The target is the fruit fly 5'-nucleotidase cN-IIIB (UniProt Q9W197).

Target sequence: RLRLQDIPALTQDHCRMRDPAEVERIINEFVIGGPERMQIVSDFDYTITKQRTEDGGAVPSSFGIFNACQSLPENFKAETDKLYHKYRPIEIDPHMPIAEKVQYMIEWWTKSGELTSGFPFDQSEIDQIASKYTHALRDRTHEFFADLQRLGIPTLVFSAGLGNSVVSVLRQANVLHPNVKVVSNFLQFRDGLLDGFQQPMIHTFNKNETVLNETSEYYDLVHTRDHIIVMGDSIGDADMASGVPASSHIMKIGFLFDHVEANMKKYMDTFDIVLVDDQTMDVPRTLLSLIEKQHKLNLE

Starting nanobody sequence: EVQLVESGGGLVQPGGSLRLSCAASGFTFSPVYYIGWVRRAPGKGEELVAYIYPSSGDTWYADSVKGRFTISADISKNTAYLQMNSLRVEDTAVYYCARGNPSHWKRWQMDYWGQGTLVTVSS

Structure prediction before any mutation:
Amino acid sequence: RLRLQDIPALTQDHCRMRDPAEVERIINEFVIGGPERMQIVSDFDYTITKQRTEDGGAVPSSFGIFNACQSLPENFKAETDKLYHKYRPIEIDPHMPIAEKVQYMIEWWTKSGELTSGFPFDQSEIDQIASKYTHALRDRTHEFFADLQRLGIPTLVFSAGLGNSVVSVLRQANVLHPNVKVVSNFLQFRDGLLDGFQQPMIHTFNKNETVLNETSEYYDLVHTRDHIIVMGDSIGDADMASGVPASSHIMKIGFLFDHVEANMKKYMDTFDIVLVDDQTMDVPRTLLSLIEKQHKLNLE
Amino acid sequence: EVQLVESGGGLVQPGGSLRLSCAASGFTFSPVYYIGWVRRAPGKGEELVAYIYPSSGDTWYADSVKGRFTISADISKNTAYLQMNSLRVEDTAVYYCARGNPSHWKRWQMDYWGQGTLVTVSS
Repeated sequence: RLRLQDIPALTQDHCRMRDPAEVERIINEFVIGGPERMQIVSDFDYTITKQRTEDGGAVPSSFGIFNACQSLPENFKAETDKLYHKYRPIEIDPHMPIAEKVQYMIEWWTKSGELTSGFPFDQSEIDQIASKYTHALRDRTHEFFADLQRLGIPTLVFSAGLGNSVVSVLRQANVLHPNVKVVSNFLQFRDGLLDGFQQPMIHTFNKNETVLNETSEYYDLVHTRDHIIVMGDSIGDADMASGVPASSHIMKIGFLFDHVEANMKKYMDTFDIVLVDDQTMDVPRTLLSLIEKQHKLNLE
Repeated sequence: EVQLVESGGGLVQPGGSLRLSCAASGFTFSPVYYIGWVRRAPGKGEELVAYIYPSSGDTWYADSVKGRFTISADISKNTAYLQMNSLRVEDTAVYYCARGNPSHWKRWQMDYWGQGTLVTVSS
């Protein structure tokens, strides 16, 4: 039986826990179950990617990569900026009920789809822009995904951003292995022209079971792999795995970068592990290592 | 109908070379598809050897084959290839090509598989 005090990565000052005993319990359940009971559900923007580079440069979101494409209509960026300035304050409002926010998020994504319609677009331009940011992934992301692939752990990258950008970055970074799937908003084309996004729409507040339709393969995954690591950088990410059985063990890892003091209580109430200003995959990688090595020792 | 047909397997001495082909029909290579080579040795599980995204040319290799194997694709022939050099006895396996789509999340496994082609490396 592992104890947290014997796991150096989890005892560092930037690694915060509301309930260390519960984290310890979940880790030990993961060790008992081994890699064959594990699955990963992760956000992309500022969860797999860094919020800032080592030199302090900005990392664009998945929509930011798309918006940087030169073949977009001249007014496209100005119009999307208008939508952002209207809806972003609503998205992050700490006082508005989530049910009310949902209506505004539907409005935002619908209008974004309308702006992203009626013109030709060469998807290879996304690859050209994305190639600049394959080195802006969290430190040791390559190793993390290599371990997941080697251990056969299904990994869902669940993003309310633009899936075309997510796929492009992950593929070019050589981490988009067969065990990795991307659920996101993908561009739709009709008669050679952009026609908004493929349905269903994924926004900040529906990244959960309501988007993930039951299928025999997905249902089998959820049924047999009831040990889940969830990774996100916003409060809304904590519920990405809500469709699993109630008997499941879920470790929720939250990356906290902005307004740390103001957000600490809310993150601590939501995530099992809160990582403050951590630009690495070291904690998730430590968990995988424990699961593999200690499970193997228990079988011997 | 989607089909993948492997060819090029056979018997070879250690240090030799073989080139495997995977001829695809019923679909064309597009940005969303990758073609992977998976091998299964007798009494062992499956090992992903290499994959390629044919439209972009992005590739990946398992550590066990890096520097010895090269995956490629010819879009005009709708065919992927695995060039296997410096073959070792432990490379003996049935080699399967398979197609996957990372955006098709309802299908966690590769969705179409070839019949396999046997590679035997022995003196």

All structures and binding outcomes described here are predicted by computation, and none has been measured.

The first mutant changes Tyr51 to His in the binder's CDR2. The tyrosine rests against target His177 and Pro178 and hydrogen-bonds to His177 and the backbone of Leu176. The predicted effect on binding is strongly unfavorable, and the starting design remains the current lead. No reliable bound arrangement emerges, perhaps because the shorter histidine cannot reproduce tyrosine's reach and packing.

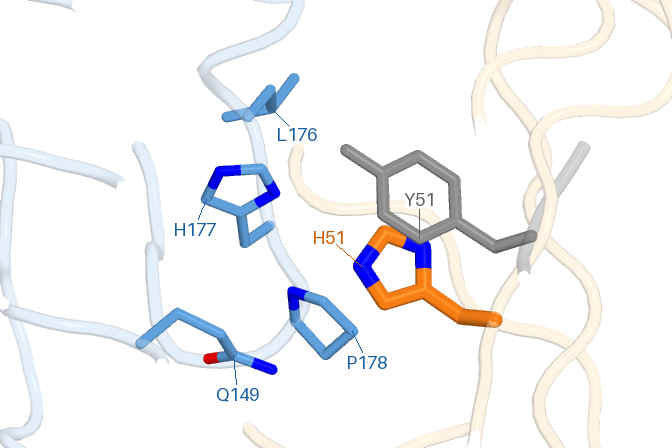
Tyr51 to His, with the old side chain in gray, the new one in orange, and target Gln149, Leu176, His177 and Pro178 in blue. Dashes in these pictures mark polar contacts in a single prediction; the discussion ignores those that don't recur across predictions.

Asn101 to Met alters a CDR3 residue joined to target Lys181 by a backbone hydrogen bond. The computed affinity falls far below that of the current lead, and the complex cannot be modelled with confidence. A backbone bond alone does not explain this sensitivity; the asparagine may help shape the loop.

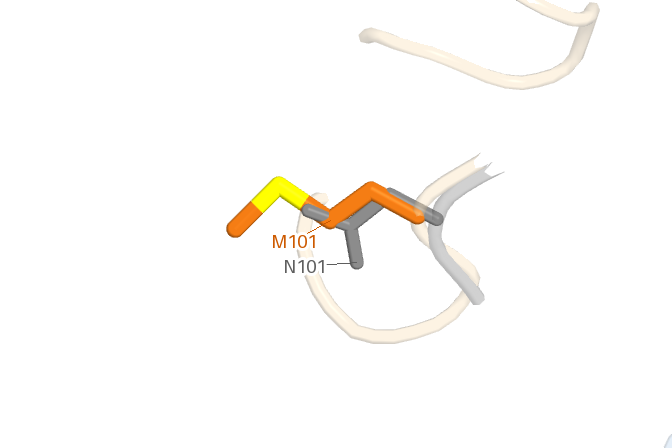
Asn101 to Met, with no target residue near enough to be drawn.

Asp58 to Ser replaces a CDR2 residue that lies against target Arg171 and forms a salt bridge with it. The mutant is predicted to engage the target about as tightly as the current lead and is not retained. Serine only grazes Arg171, binder Trp60 loses its packing with target His177, and CDR3 gains contact with target Val211 and Thr215. The salt bridge appears dispensable, possibly because it scarcely repays the cost of desolvating its charges.

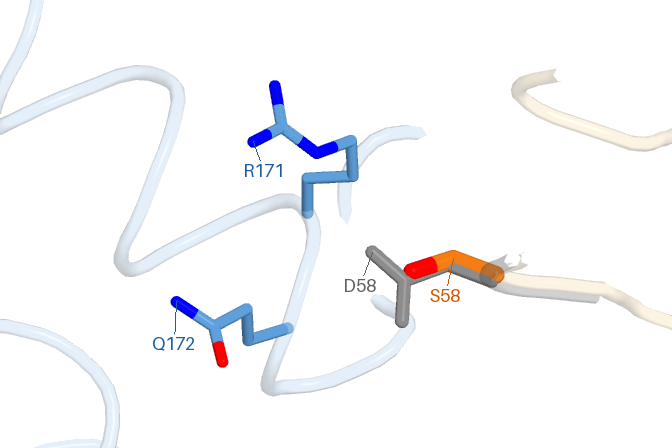
Asp58 to Ser, beside target Arg171 and Gln172.

Pro31 to Ala changes a CDR1 residue in only glancing contact with target Arg171. The mutation makes predicted binding much weaker, leaving no dependable model of the complex. So marginal a contact does not account for the loss, but proline restricts backbone rotation and may hold CDR1 in a useful conformation.

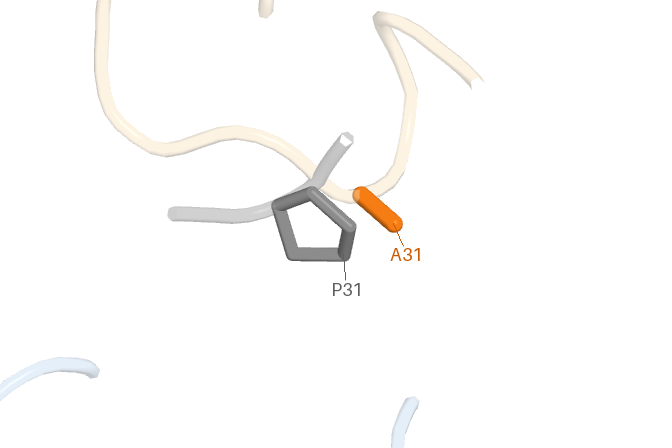
Pro31 to Ala, with no target residue within drawing distance.

Asp58 to Tyr puts an aromatic ring in place of the carboxylate paired with target Arg171. Relative to the current lead, modelled binding deteriorates. Tyrosine lies against target Asn174 instead of Arg171, while binder Pro31 gains a backbone hydrogen bond to that arginine and binder Trp60 loses its packing with target His177. Serine gives up the same salt bridge and Trp60 contact without penalty, so the ring's bulk is the likelier problem.

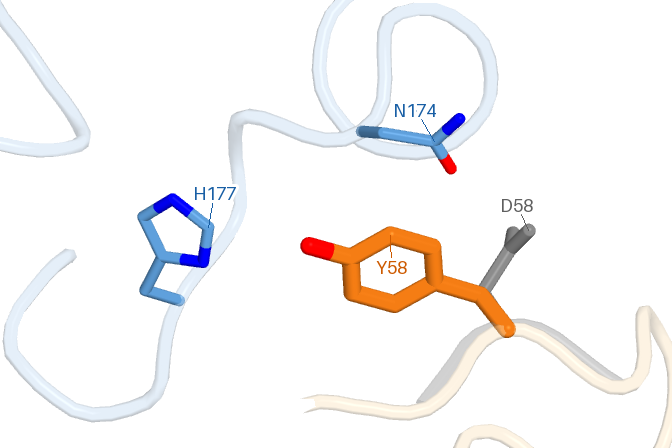
Asp58 to Tyr near target Asn174 and His177, with the old binder superimposed on the new pose.

Asp58 to Asn keeps the shape of the side chain that meets target Arg171 but removes its charge. The prediction is a gain in binding, and this mutant becomes the current lead. Asparagine stays against Arg171 and adds a hydrogen bond to target Asn174, while binder Pro31 gains the backbone bond also seen with tyrosine. The amide probably suits this site because it engages both target residues, which aspartate, serine and tyrosine do not.

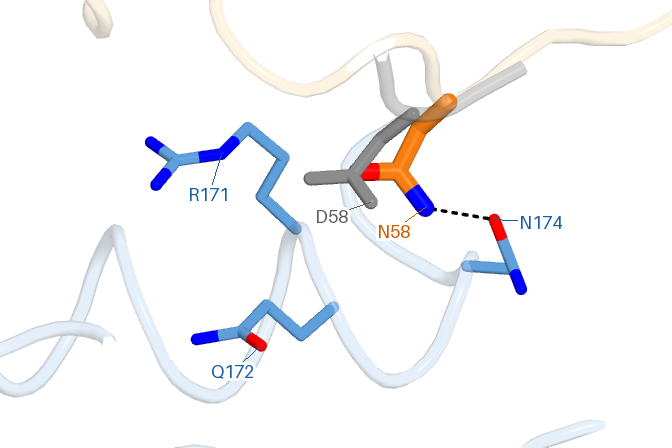
Asp58 to Asn, with target Arg171, Gln172 and Asn174.

Tyr51 to Phe removes the hydroxyl from a residue that hydrogen-bonds to target His177 and sits against His177 and Pro178. The computed verdict on binding is strongly unfavorable. The binder has no convincing placement even though the ring survives, which suggests that the hydroxyl's hydrogen bonding is important.

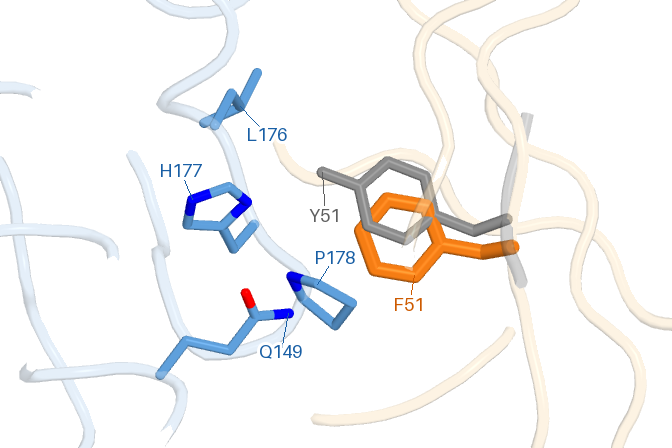
Tyr51 to Phe, with target Gln149, Leu176, His177 and Pro178.

Met110 to Trp enlarges a CDR3 side chain that leans on target Pro178. The predicted affinity exceeds that of the current lead, and the mutation is carried forward with Asn58. Tryptophan keeps the proline contact and binder Gln109 now joins it, although binder Trp108 loses its packing with target Lys181. Aromatic faces pair well with proline rings, so a rigid indole plausibly covers this spot better than a flexible methionine.

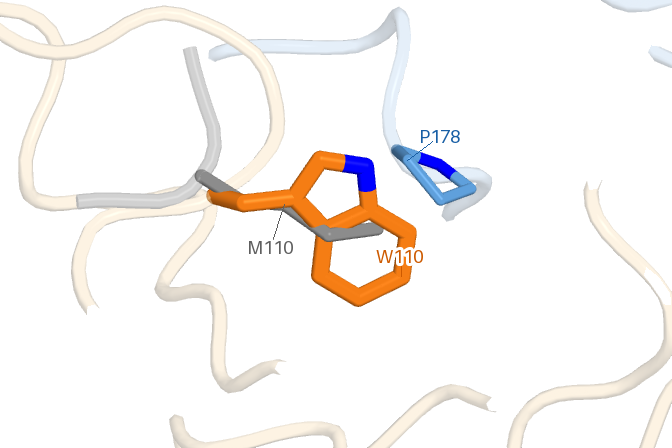
Met110 to Trp, beside target Pro178.

The next mutant combines Tyr34 to Asp in CDR1 with Ser103 to Leu and Arg107 to Tyr in CDR3. Tyr34 contacts target Pro178, Ser103 contacts target Phe186, and Arg107 makes a backbone hydrogen bond to target Lys181 and a salt bridge with target Glu217. This binder is expected to hold the target far less tightly than the current lead does. Its position is too uncertain for new contacts to be assigned. Placing a charge beside the nonpolar proline may be costly, but the three effects cannot be separated.

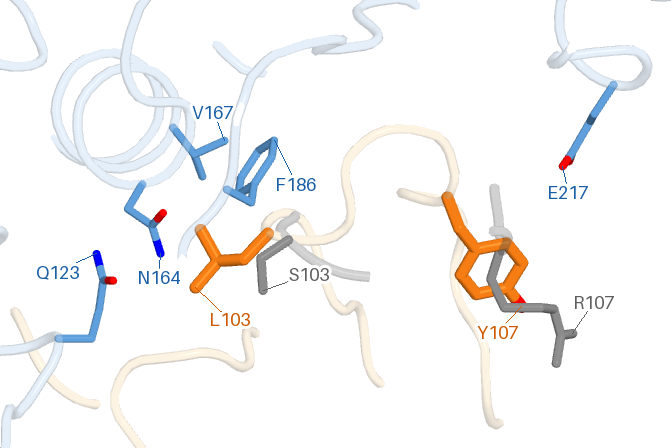
Ser103 to Leu and Arg107 to Tyr, with target Gln123, Asn164, Val167, Phe186 and Glu217 and the old binder superimposed on the new pose.

Ser56 to Trp in CDR2 comes together with Pro102 to Tyr and Ser103 to Trp in CDR3. Ser56 just brushes target Arg171, Pro102 lies on target Leu176 and pairs backbone to backbone with target Val182, and Ser103 meets target Phe186. Together the mutations make computed binding much weaker. The old contacts at these positions persist, and the rings extend to target Val167 and Gln198. However, binder Pro31 and Tyr53 lose interactions with target Arg171, and binder Asn58 shifts its hydrogen bond from target Asn174 to that arginine. The added bulk may disturb a good fit, though no single mutation can be blamed.

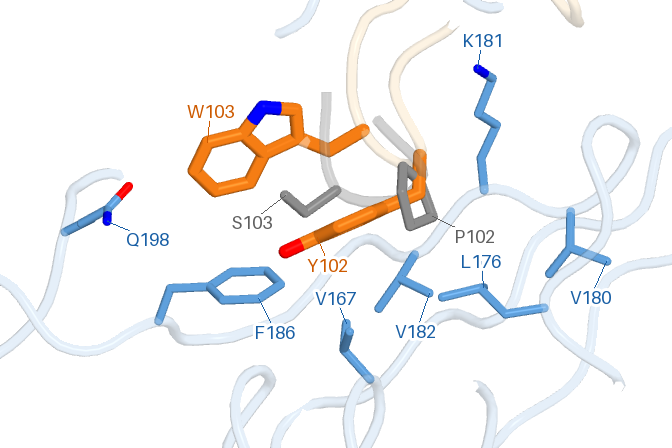
Pro102 to Tyr and Ser103 to Trp, among target residues including Val167, Leu176, Val182, Phe186 and Gln198.

Ser103 to Val, Arg107 to Ser and Gln109 to Gly all fall in CDR3. On the target, the serine touches Phe186, the arginine bonds to Lys181 and Glu217, and the glutamine rests on Pro178. Predicted binding improves slightly, and all three mutations pass into the current lead. Val103 keeps the Phe186 contact, while Ser107 and Gly109 only skim the target. Binder Tyr34 gains a hydrogen bond to target Lys181, and binder Trp105 and Trp108 adjust their contacts. Valine may offer the phenyl ring a better nonpolar partner, but its contribution is not isolated.

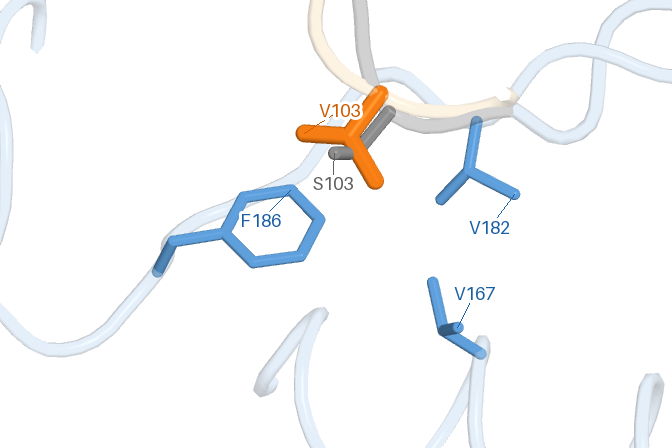
Ser103 to Val, with target Val167, Val182 and Phe186.

Tyr51 to Gln substitutes a flexible amide for the ring that covers target His177 and Pro178 and hydrogen-bonds to the histidine. The prediction is a large loss of binding. Glutamine reaches Pro178 and bonds to the backbone of target Leu176, but makes neither interaction with His177, and binder Tyr34, Asn58 and Trp60 lose hydrogen bonds. Taken with histidine and phenylalanine, this suggests that the site needs both a ring and a well-placed hydroxyl.

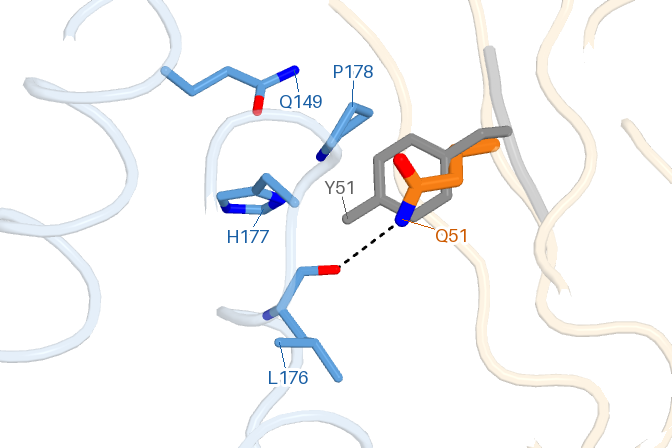
Tyr51 to Gln, with target Gln149, Leu176, His177 and Pro178.

Lys106 to Met neutralizes a CDR3 residue that makes only faint contact with target Leu221. The modelled effect on binding is unfavorable, so lysine stays. Methionine lightly brushes target Ser216 and Glu217, while binder Tyr34 and Trp105 lose interactions with target Lys181. The residue's own contacts do not explain the result, which may reflect a shift in the loop or the loss of positive charge near Glu217.

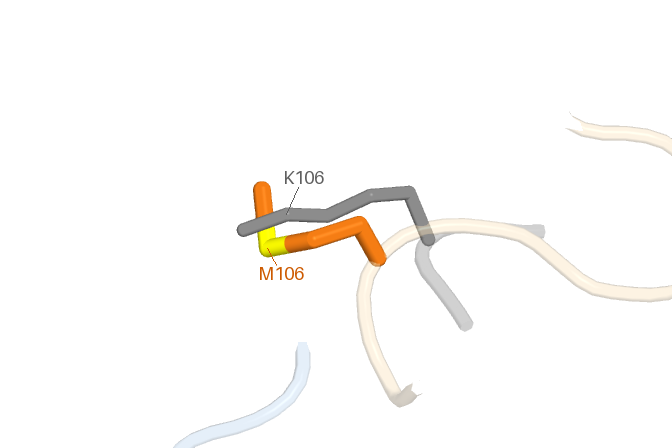
Lys106 to Met, with no target residue close enough to appear.

Pro102 to Asp changes the CDR3 residue that sits on target Leu176 and shares a backbone hydrogen bond with target Val182. The expected affinity trails that of the current lead by a wide margin, and no trustworthy complex is obtained. Aspartate probably loosens the loop while bringing a charge against a hydrophobic surface.

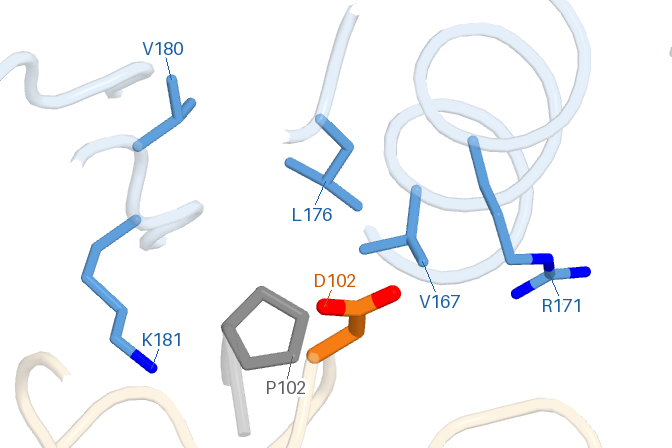
Pro102 to Asp, with target Val167, Arg171, Leu176, Val180 and Lys181.

The best design overall carries Asp58 to Asn, Ser103 to Val, Arg107 to Ser, Gln109 to Gly and Met110 to Trp. Its interface is modelled with confidence, and its predicted binding is far better than that of the starting design.

Final sequence: EVQLVESGGGLVQPGGSLRLSCAASGFTFSPVYYIGWVRRAPGKGEELVAYIYPSSGNTWYADSVKGRFTISADISKNTAYLQMNSLRVEDTAVYYCARGNPVHWKSWGWDYWGQGTLVTVSS

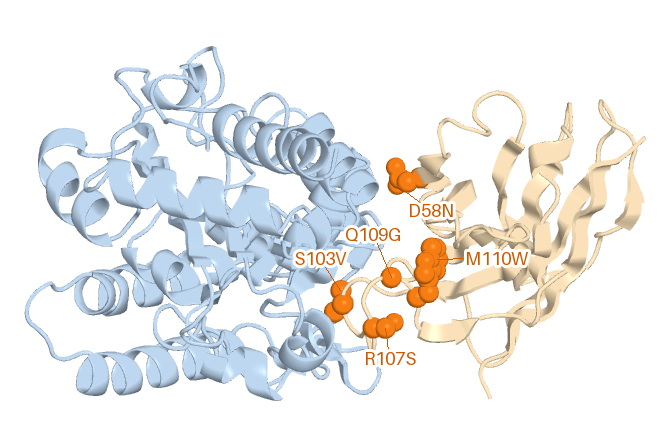
The final complex, with the target in pale blue, the binder in pale orange, and side chains that differ from the start as orange spheres.

The predictions favor a binder that surrounds target Pro178 with aromatic and nonpolar side chains, here Tyr34, Leu48, Tyr51 and Trp110. Tyrosine is strongly preferred at binder position 51, where it also bonds to target His177, and a compact, neutral amide does best at position 58, between target Arg171 and Asn174. Binder Tyr53 and Pro102 cover target Leu176, and binder Trp60 meets target Gln149. In CDR3, Asn101 and Pro102 make backbone hydrogen bonds with target Lys181 and Val182, a modest valine at 103 fits against target Phe186, and Trp105 and Trp108 spread over a surface that includes target Leu156, Val183 and Tyr218.

The predictions disfavor the replacements tried at binder Pro31, Asn101, Pro102 and Lys106, even where direct contact is slight. They also disfavor a bulky ring at 58, large aromatics added together at 56, 102 and 103, and the combination of Asp34, Leu103 and Tyr107. The salt bridges to target Arg171 and Glu217 appear expendable, while close packing, well-placed hydrogen bonds and preserved loop shape seem to matter more.